The target is an ABM domain-containing protein from Pseudomonadota.

Target sequence: MPTVQLTGYIDVPENLLNEVLQALPDHVHNTRAEPGCLAFNVTQQTDRPTRFDVTEQFIDRQAFESHQQRVRLSDWGRLTVDVERYYEVTEHPSED

Starting nanobody (VHH) sequence, numbered sequentially along the chain: EVQLVESGGGLVQPGGSLRLSCAASGFFFEYSLMSWVRQAPGKGLEWVATINAGGSYKDYVDSVKGRFTISRDNAKKSLYLQMNSLRAEDTAVYYCAKLNPFTKEIDSRGQGTLVTVSS

Predicted structure:
């Protein structure tokens, strides 16, 4: 079963930065608790505080899609509706 | 397999309008950075417009600003270019392109659709 990987970054508007930083730990915790989440990292760039690097890995397409659906309905989803997202999403064979 | 299929090109008089469509499959379109690029006869590729996954960021080459509008429908996995006030210099083959979000280089493009603006 192919895993789904997402890599990329987000650009958070300056006026939302503090709220995003405050909400981020819960978002990360909730995502890592989802069935099928294998990895989830959101890291603020040192030299560009409004840009966050994102890496995600899910056990399959169903888990990835379930994650996206939950996020759209979450407080995080509402807070980040105007955040620019720049992603590459790929499927990879499972590790044997 | 990434597939991008452009349509909607044709012959139009200066000042006219056309709407280009691009049907996407074989990749996660709704998360992808997308562009329109074009190639006039005997010239290289020219970037025309870019739209991010959510549609919150759109950018255009200066020569088309105010005349062209890029848009997307993620549910239909489709990318669009509304072209108004067309000029002879807009004559080109137009390509739908999936971009690498880090380098902004073209990862994949379709076969193109020909737009001819006759003067």
């Amino acid at each position: 079963m192919p895993t789904v990987q997402l890599t990329g970054y987000i650009d958070v508007p300056e006026n939302l930065l503090n709220e995003v930083l405050q909400a981020l730990p819960d978002h990360v915790h909730n995502t890592r608790a989802e069935p099928g989440c294998l990895a989830f990292n959101v890291t603020q760039q040192t030299d560009r505080p409004t840009r966050f690097d994102v890496t995600e890995q899910f056990i399959d397409r169903q888990a990835f899609e379930s994650h996206q659906q939950r996020v759209r309905l979450s407080d995080w989803g509402r807070l980040t509706v105007d955040v620019e997202r720049y992603y590459e999403v790929t499927e990879h064979p499972s590790e044997d | 397999e990434v597939q991008l299929v452009e349509s909607g090109g044709g012959l139009v008089q200066p000042g006219g309008s056309l709407r280009l469509s691009c049907a996407a499959s074989g990749f996660f379109f709704e998360y992808s950075l997308m562009s329109w690029v074009r190639q006039a006869p005997g010239k290289g590729l020219e970037w025309v417009a870019t739209i991010n996954a959510g549609g919150s960021y759109k950018d255009y080459v200066d020569s088309v600003k105010g005349r062209f509008t890029i848009s997307r429908d993620n549910a239909k996995k489709s990318l669009y270019l509304q072209m108004n006030s067309l000029r002879a210099e807009d004559t080109a083959v137009y390509y739908c392109a999936k971009l690498n979000p880090f380098t902004k280089e073209i990862d994949s493009r379709g076969q193109g659709t020909l737009v001819t603006v006759s003067s």

All structures and binding outcomes described here are computed predictions, not measurements.

The first design takes the starting nanobody as its parent sequence and changes proline 101 to asparagine. This CDR3 proline rests against target Tyr86, Tyr87 and Glu88, and its backbone hydrogen-bonds to target Tyr9. Predicted affinity is much lower, and no reliable binding mode emerges. The ring probably supplies both a nonpolar surface and a constraint on loop shape, which the flexible, polar asparagine lacks.

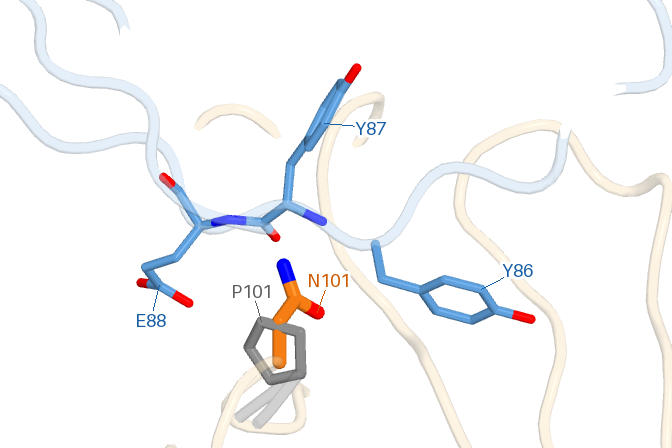
Proline 101 (gray) to asparagine (orange), overlaid on the parent pose, with target Tyr86, Tyr87 and Glu88 in blue. Dashes in these pictures mark polar contacts in a single prediction; the text counts only contacts that most of the models share.

In CDR2, serine 56 to tyrosine alters a residue that only grazes target Val83 and Glu84. The replacement is predicted to destabilize the complex severely. The nanobody cannot be placed with confidence, and although a large ring may be hard to accommodate here, the sparse contacts of the serine do not establish a cause.

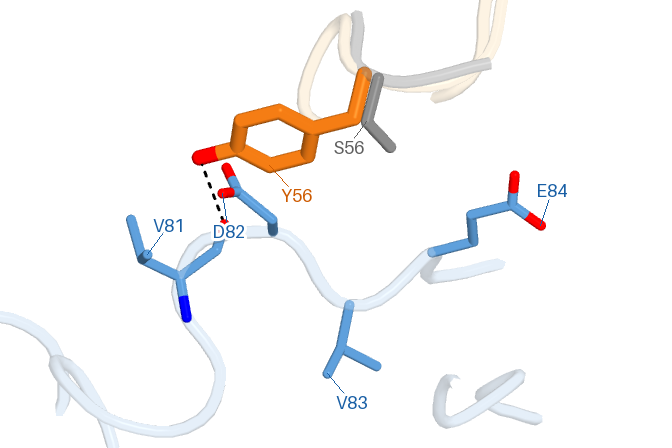
Serine 56 to tyrosine, with target Val81, Asp82, Val83 and Glu84.

The next design changes lysine 104 to leucine, at a CDR3 position that hydrogen-bonds to target Tyr9. It is predicted to be strongly deleterious, leaving the bound orientation uncertain. A leucine side chain cannot donate a hydrogen bond, so the loss of this polar link is a plausible explanation.

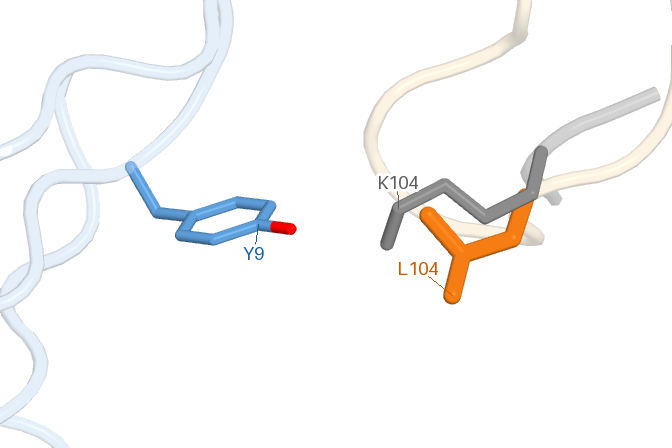
Lysine 104 to leucine, with target Tyr9.

Tyrosine 31 to leucine replaces a CDR1 ring that lies against target Phe64, Gln68, Tyr87 and Val89. Predicted affinity is essentially unchanged, and the parent sequence is retained. Leu31 reaches the same residues, although binder Phe28 loses contact with target Thr90, and binder Phe102 with target Thr7. This largely nonpolar patch appears to accept hydrophobic bulk without requiring a ring or a hydroxyl.

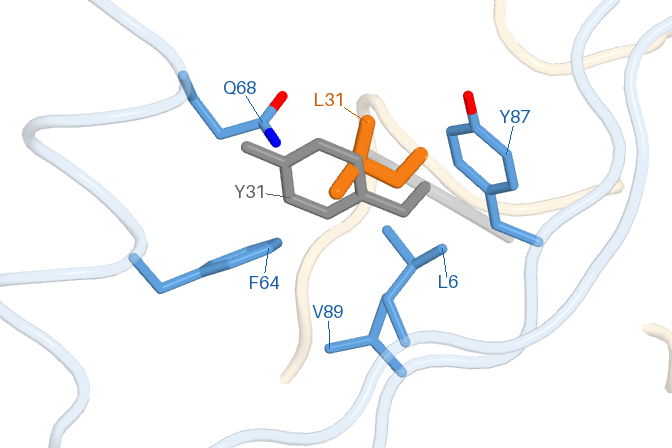
Tyrosine 31 to leucine, with target Leu6, Phe64, Gln68, Tyr87 and Val89.

Also in CDR1, phenylalanine 28 to isoleucine changes a residue that bridges the target's helical Arg61 and Phe64 and its strand residues Val4, Val89, Thr90 and Glu91. Predicted affinity is far lower, with no dependable model of the complex. Isoleucine is also hydrophobic, but its shorter, branched side chain probably cannot span the surface covered by the flat ring.

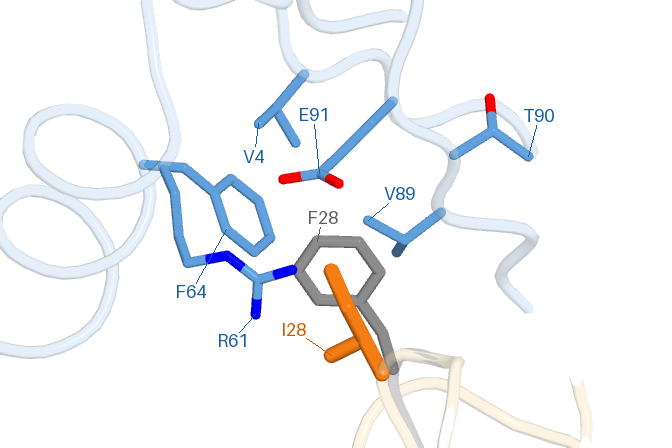
Phenylalanine 28 to isoleucine, overlaid on the parent pose, with target Val4, Arg61, Phe64, Val89, Thr90 and Glu91.

Tyrosine 57 to arginine exchanges a CDR2 side chain that leans on target Glu84. The replacement is predicted to stabilize the complex, and this design becomes the parent sequence. Arg57 keeps the contact and adds a salt bridge to Glu84, while binder Phe102 loses its contact with target Thr7. The gain likely comes from pairing the carboxylate with a positive charge on a chain long enough to preserve packing.

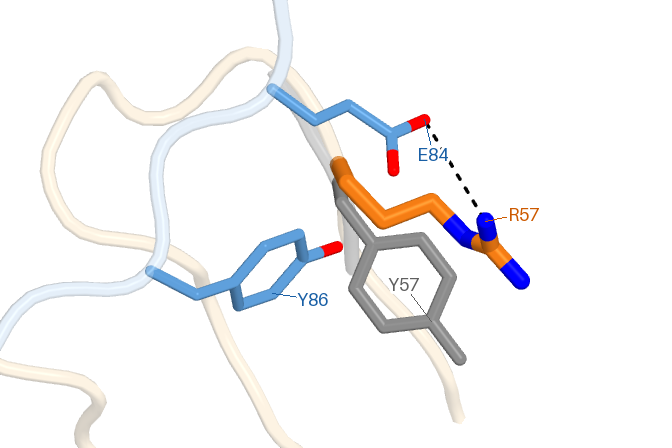
Tyrosine 57 to arginine, with target Glu84 and Tyr86.

On the Arg57 background, asparagine 52 to tryptophan alters a CDR2 residue in light contact with target Glu84, Arg85 and Tyr86. The change is predicted to be highly deleterious, and the binding geometry is no longer well defined. The space beside this target strand may be too narrow for an indole ring.

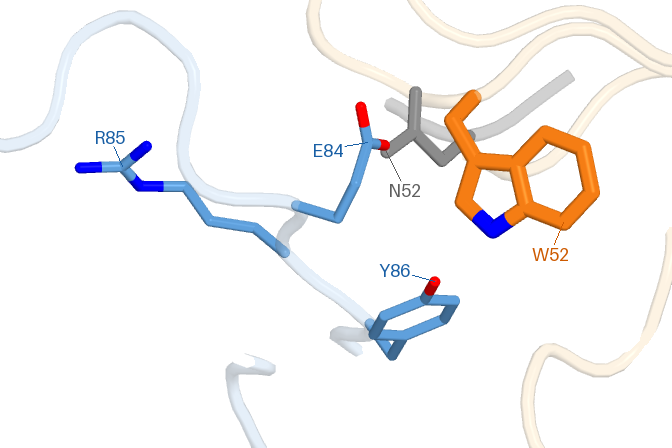
Asparagine 52 to tryptophan, with target Glu84, Arg85 and Tyr86.

Lysine 104 to arginine returns to the CDR3 residue that hydrogen-bonds to target Tyr9. Predicted affinity is higher, so Arg104 joins Arg57 in the parent sequence. The arginine bonds to the same tyrosine, and the contacts alone do not explain the gain. Its guanidinium group may offer better reach or geometry while preserving the charge and donor capacity that leucine lacks.

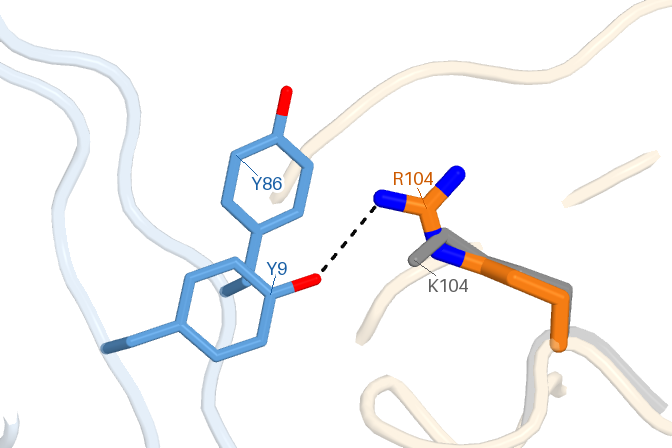
Lysine 104 to arginine, with target Tyr9 and Tyr86.

Alanine 53 to glycine removes a methyl group from a CDR2 residue that just brushes target Arg85. This replacement is predicted to be beneficial and is carried forward. Gly53 remains in marginal contact, but neighboring binder Asn52 gains a hydrogen bond to the backbone of Arg85, while binder Pro101 ceases to pack against target Tyr87. The small size and backbone freedom of glycine may let the loop settle so that Asn52 can engage the strand.

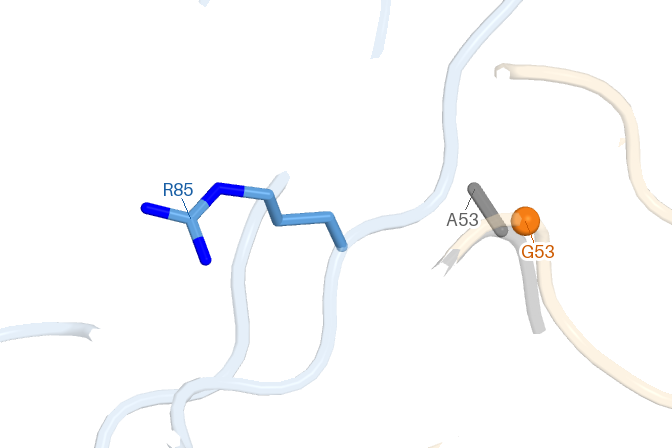
Alanine 53 to glycine, with target Arg85.

With Gly53, Arg57 and Arg104 in the parent sequence, serine 32 to phenylalanine changes a CDR1 residue that lightly touches target Tyr87. It is predicted to destabilize the complex greatly, and no trustworthy bound arrangement is found. A light contact need not mean spare room, and the ring may crowd the target strand or its own loop.

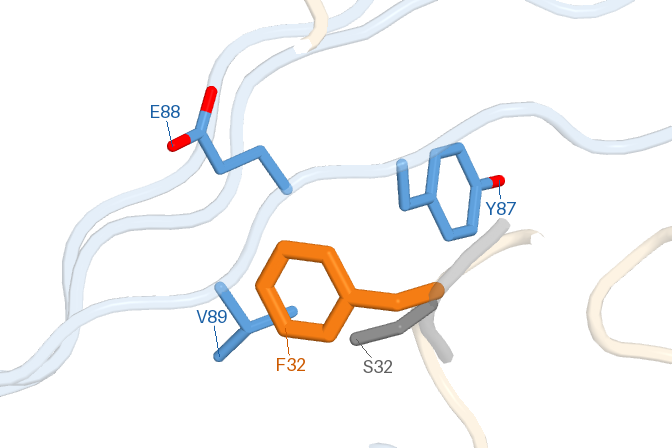
Serine 32 to phenylalanine, overlaid on the parent pose, with target Tyr87, Glu88 and Val89.

Serine 32 to threonine modifies the same residue beside target Tyr87. The replacement is predicted to be neutral, and the parent sequence keeps its serine. Thr32 touches Tyr87 just as lightly, suggesting that another small hydroxyl-bearing residue fits but that its extra methyl adds little.

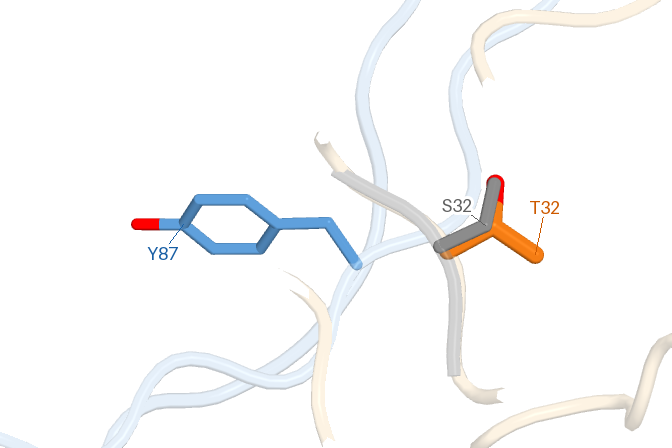
Serine 32 to threonine, with target Tyr87.

At the adjacent CDR1 position, leucine 33 to tyrosine replaces a side chain seated against target Tyr86. Predicted affinity is much lower than for the parent sequence, and the placement of the nanobody is unresolved. The longer, rigid phenol probably does not fit where leucine meets the target ring.

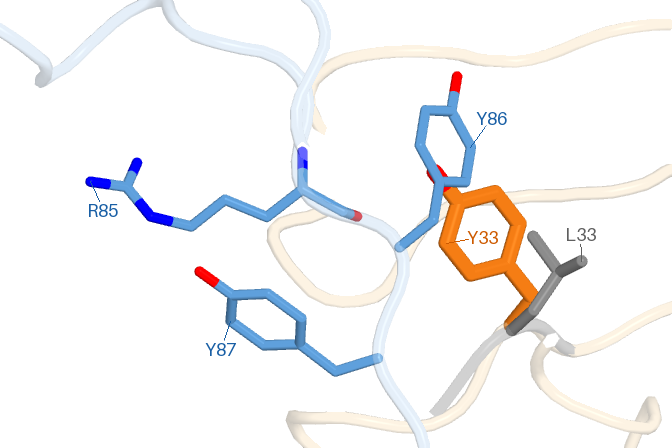
Leucine 33 to tyrosine, overlaid on the parent pose, with target Arg85, Tyr86 and Tyr87.

Leucine 33 to alanine shortens that same partner of target Tyr86. This design is predicted to be strongly deleterious, again without a credible binding mode. A methyl group is probably too short to maintain the packing. Together with the tyrosine result, this suggests a preference for a nonpolar side chain of intermediate size.

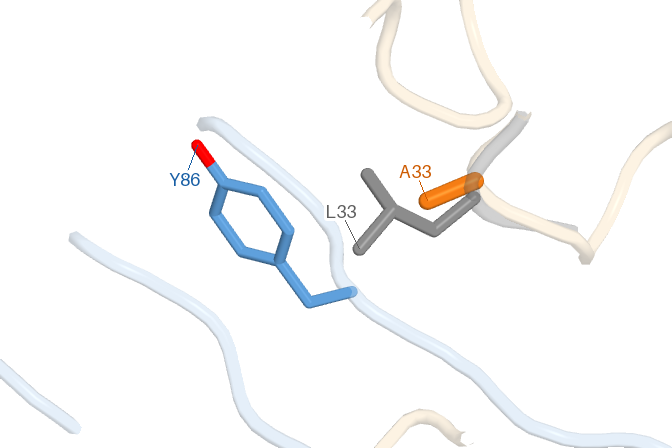
Leucine 33 to alanine, overlaid on the parent pose, with target Tyr86.

Serine 32 to leucine places an aliphatic side chain where the serine skims target Tyr87. Predicted affinity is far lower, and the model is too uncertain to assign new contacts. As with phenylalanine, the likely difficulty is nonpolar bulk at a site suited to a small polar residue.

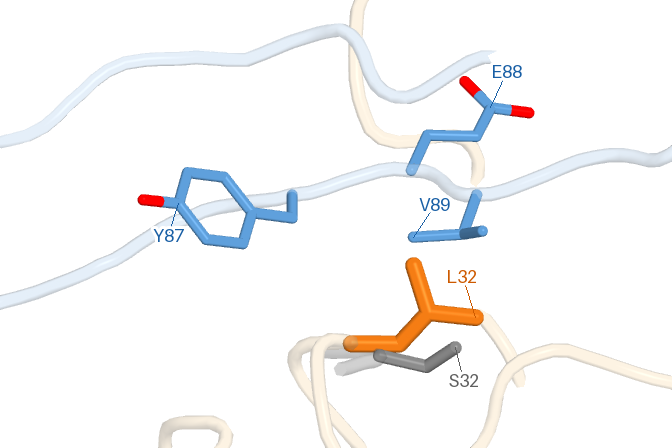
Serine 32 to leucine, overlaid on the parent pose, with target Tyr87, Glu88 and Val89.

In CDR3, phenylalanine 102 to aspartate replaces a ring that covers target Thr7, Gly8 and Tyr9 in the current parent sequence. The change is predicted to destabilize the complex markedly. Asp102 retains only a glancing contact with Tyr9, and binder Phe28 loses target Val4. A salt bridge forms between binder Lys98 and target Glu88, but apparently cannot compensate. Because Gly8 has no side chain, the strand probably presents a flat surface better matched to a ring than to a small carboxylate.

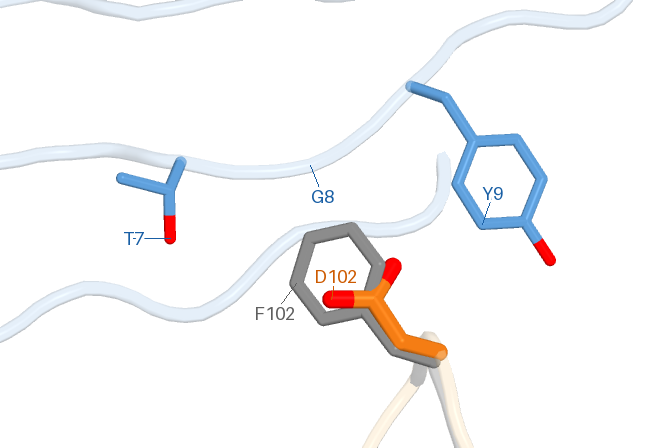
Phenylalanine 102 to aspartate, with target Thr7, Gly8 and Tyr9.

Serine 32 to proline introduces a cyclic residue at the CDR1 position bordering target Tyr87. It is predicted to be highly deleterious. Pro32 keeps the same faint contact, so the contacts do not account for the result. Proline restricts the backbone and removes its amide hydrogen, which may disfavor the loop conformation that serine and threonine allow.

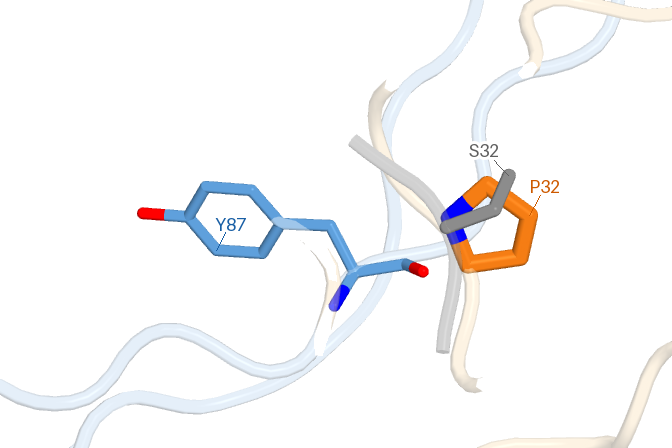
Serine 32 to proline, with target Tyr87.

The best design overall combines alanine 53 to glycine, tyrosine 57 to arginine and lysine 104 to arginine. Its predicted affinity is much higher than that of the starting nanobody, and its interface is modelled with confidence.

Final sequence: EVQLVESGGGLVQPGGSLRLSCAASGFFFEYSLMSWVRQAPGKGLEWVATINGGGSRKDYVDSVKGRFTISRDNAKKSLYLQMNSLRAEDTAVYYCAKLNPFTREIDSRGQGTLVTVSS

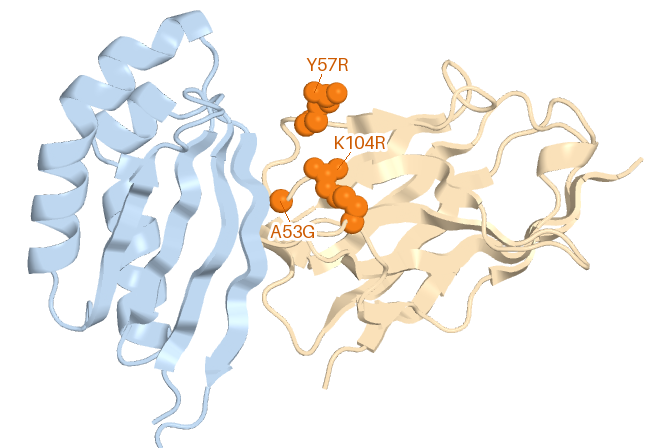
The final complex, with the target in pale blue, the nanobody in pale orange and the replacements Gly53, Arg57 and Arg104 as orange spheres.

For this target, the predictions favor closely fitted nonpolar contacts along the strand from Glu84 to Glu91 and on the neighboring helix and strands. Binder positions 28 and 102 are best served by aromatic rings, the first spanning helix and sheet and the second covering target Thr7 to Tyr9. Binder Pro101 and the medium-sized Leu33 pack around target Tyr86, while binder position 31 accepts either tyrosine or leucine. The favored polar contacts come from arginine at binder position 57, paired with target Glu84, and arginine at 104, hydrogen-bonded to target Tyr9. Glycine is preferred at binder position 53, probably because it helps Asn52 reach the backbone of target Arg85.

The predictions disfavor large aromatic residues at binder positions 33, 52 and 56, and bulky residues or proline at 32, where serine or threonine fits. They also argue against alanine at 33, isoleucine at 28, leucine at 104, asparagine at 101 and aspartate at 102. Even where a binder residue makes little contact with the target, they favor keeping it small.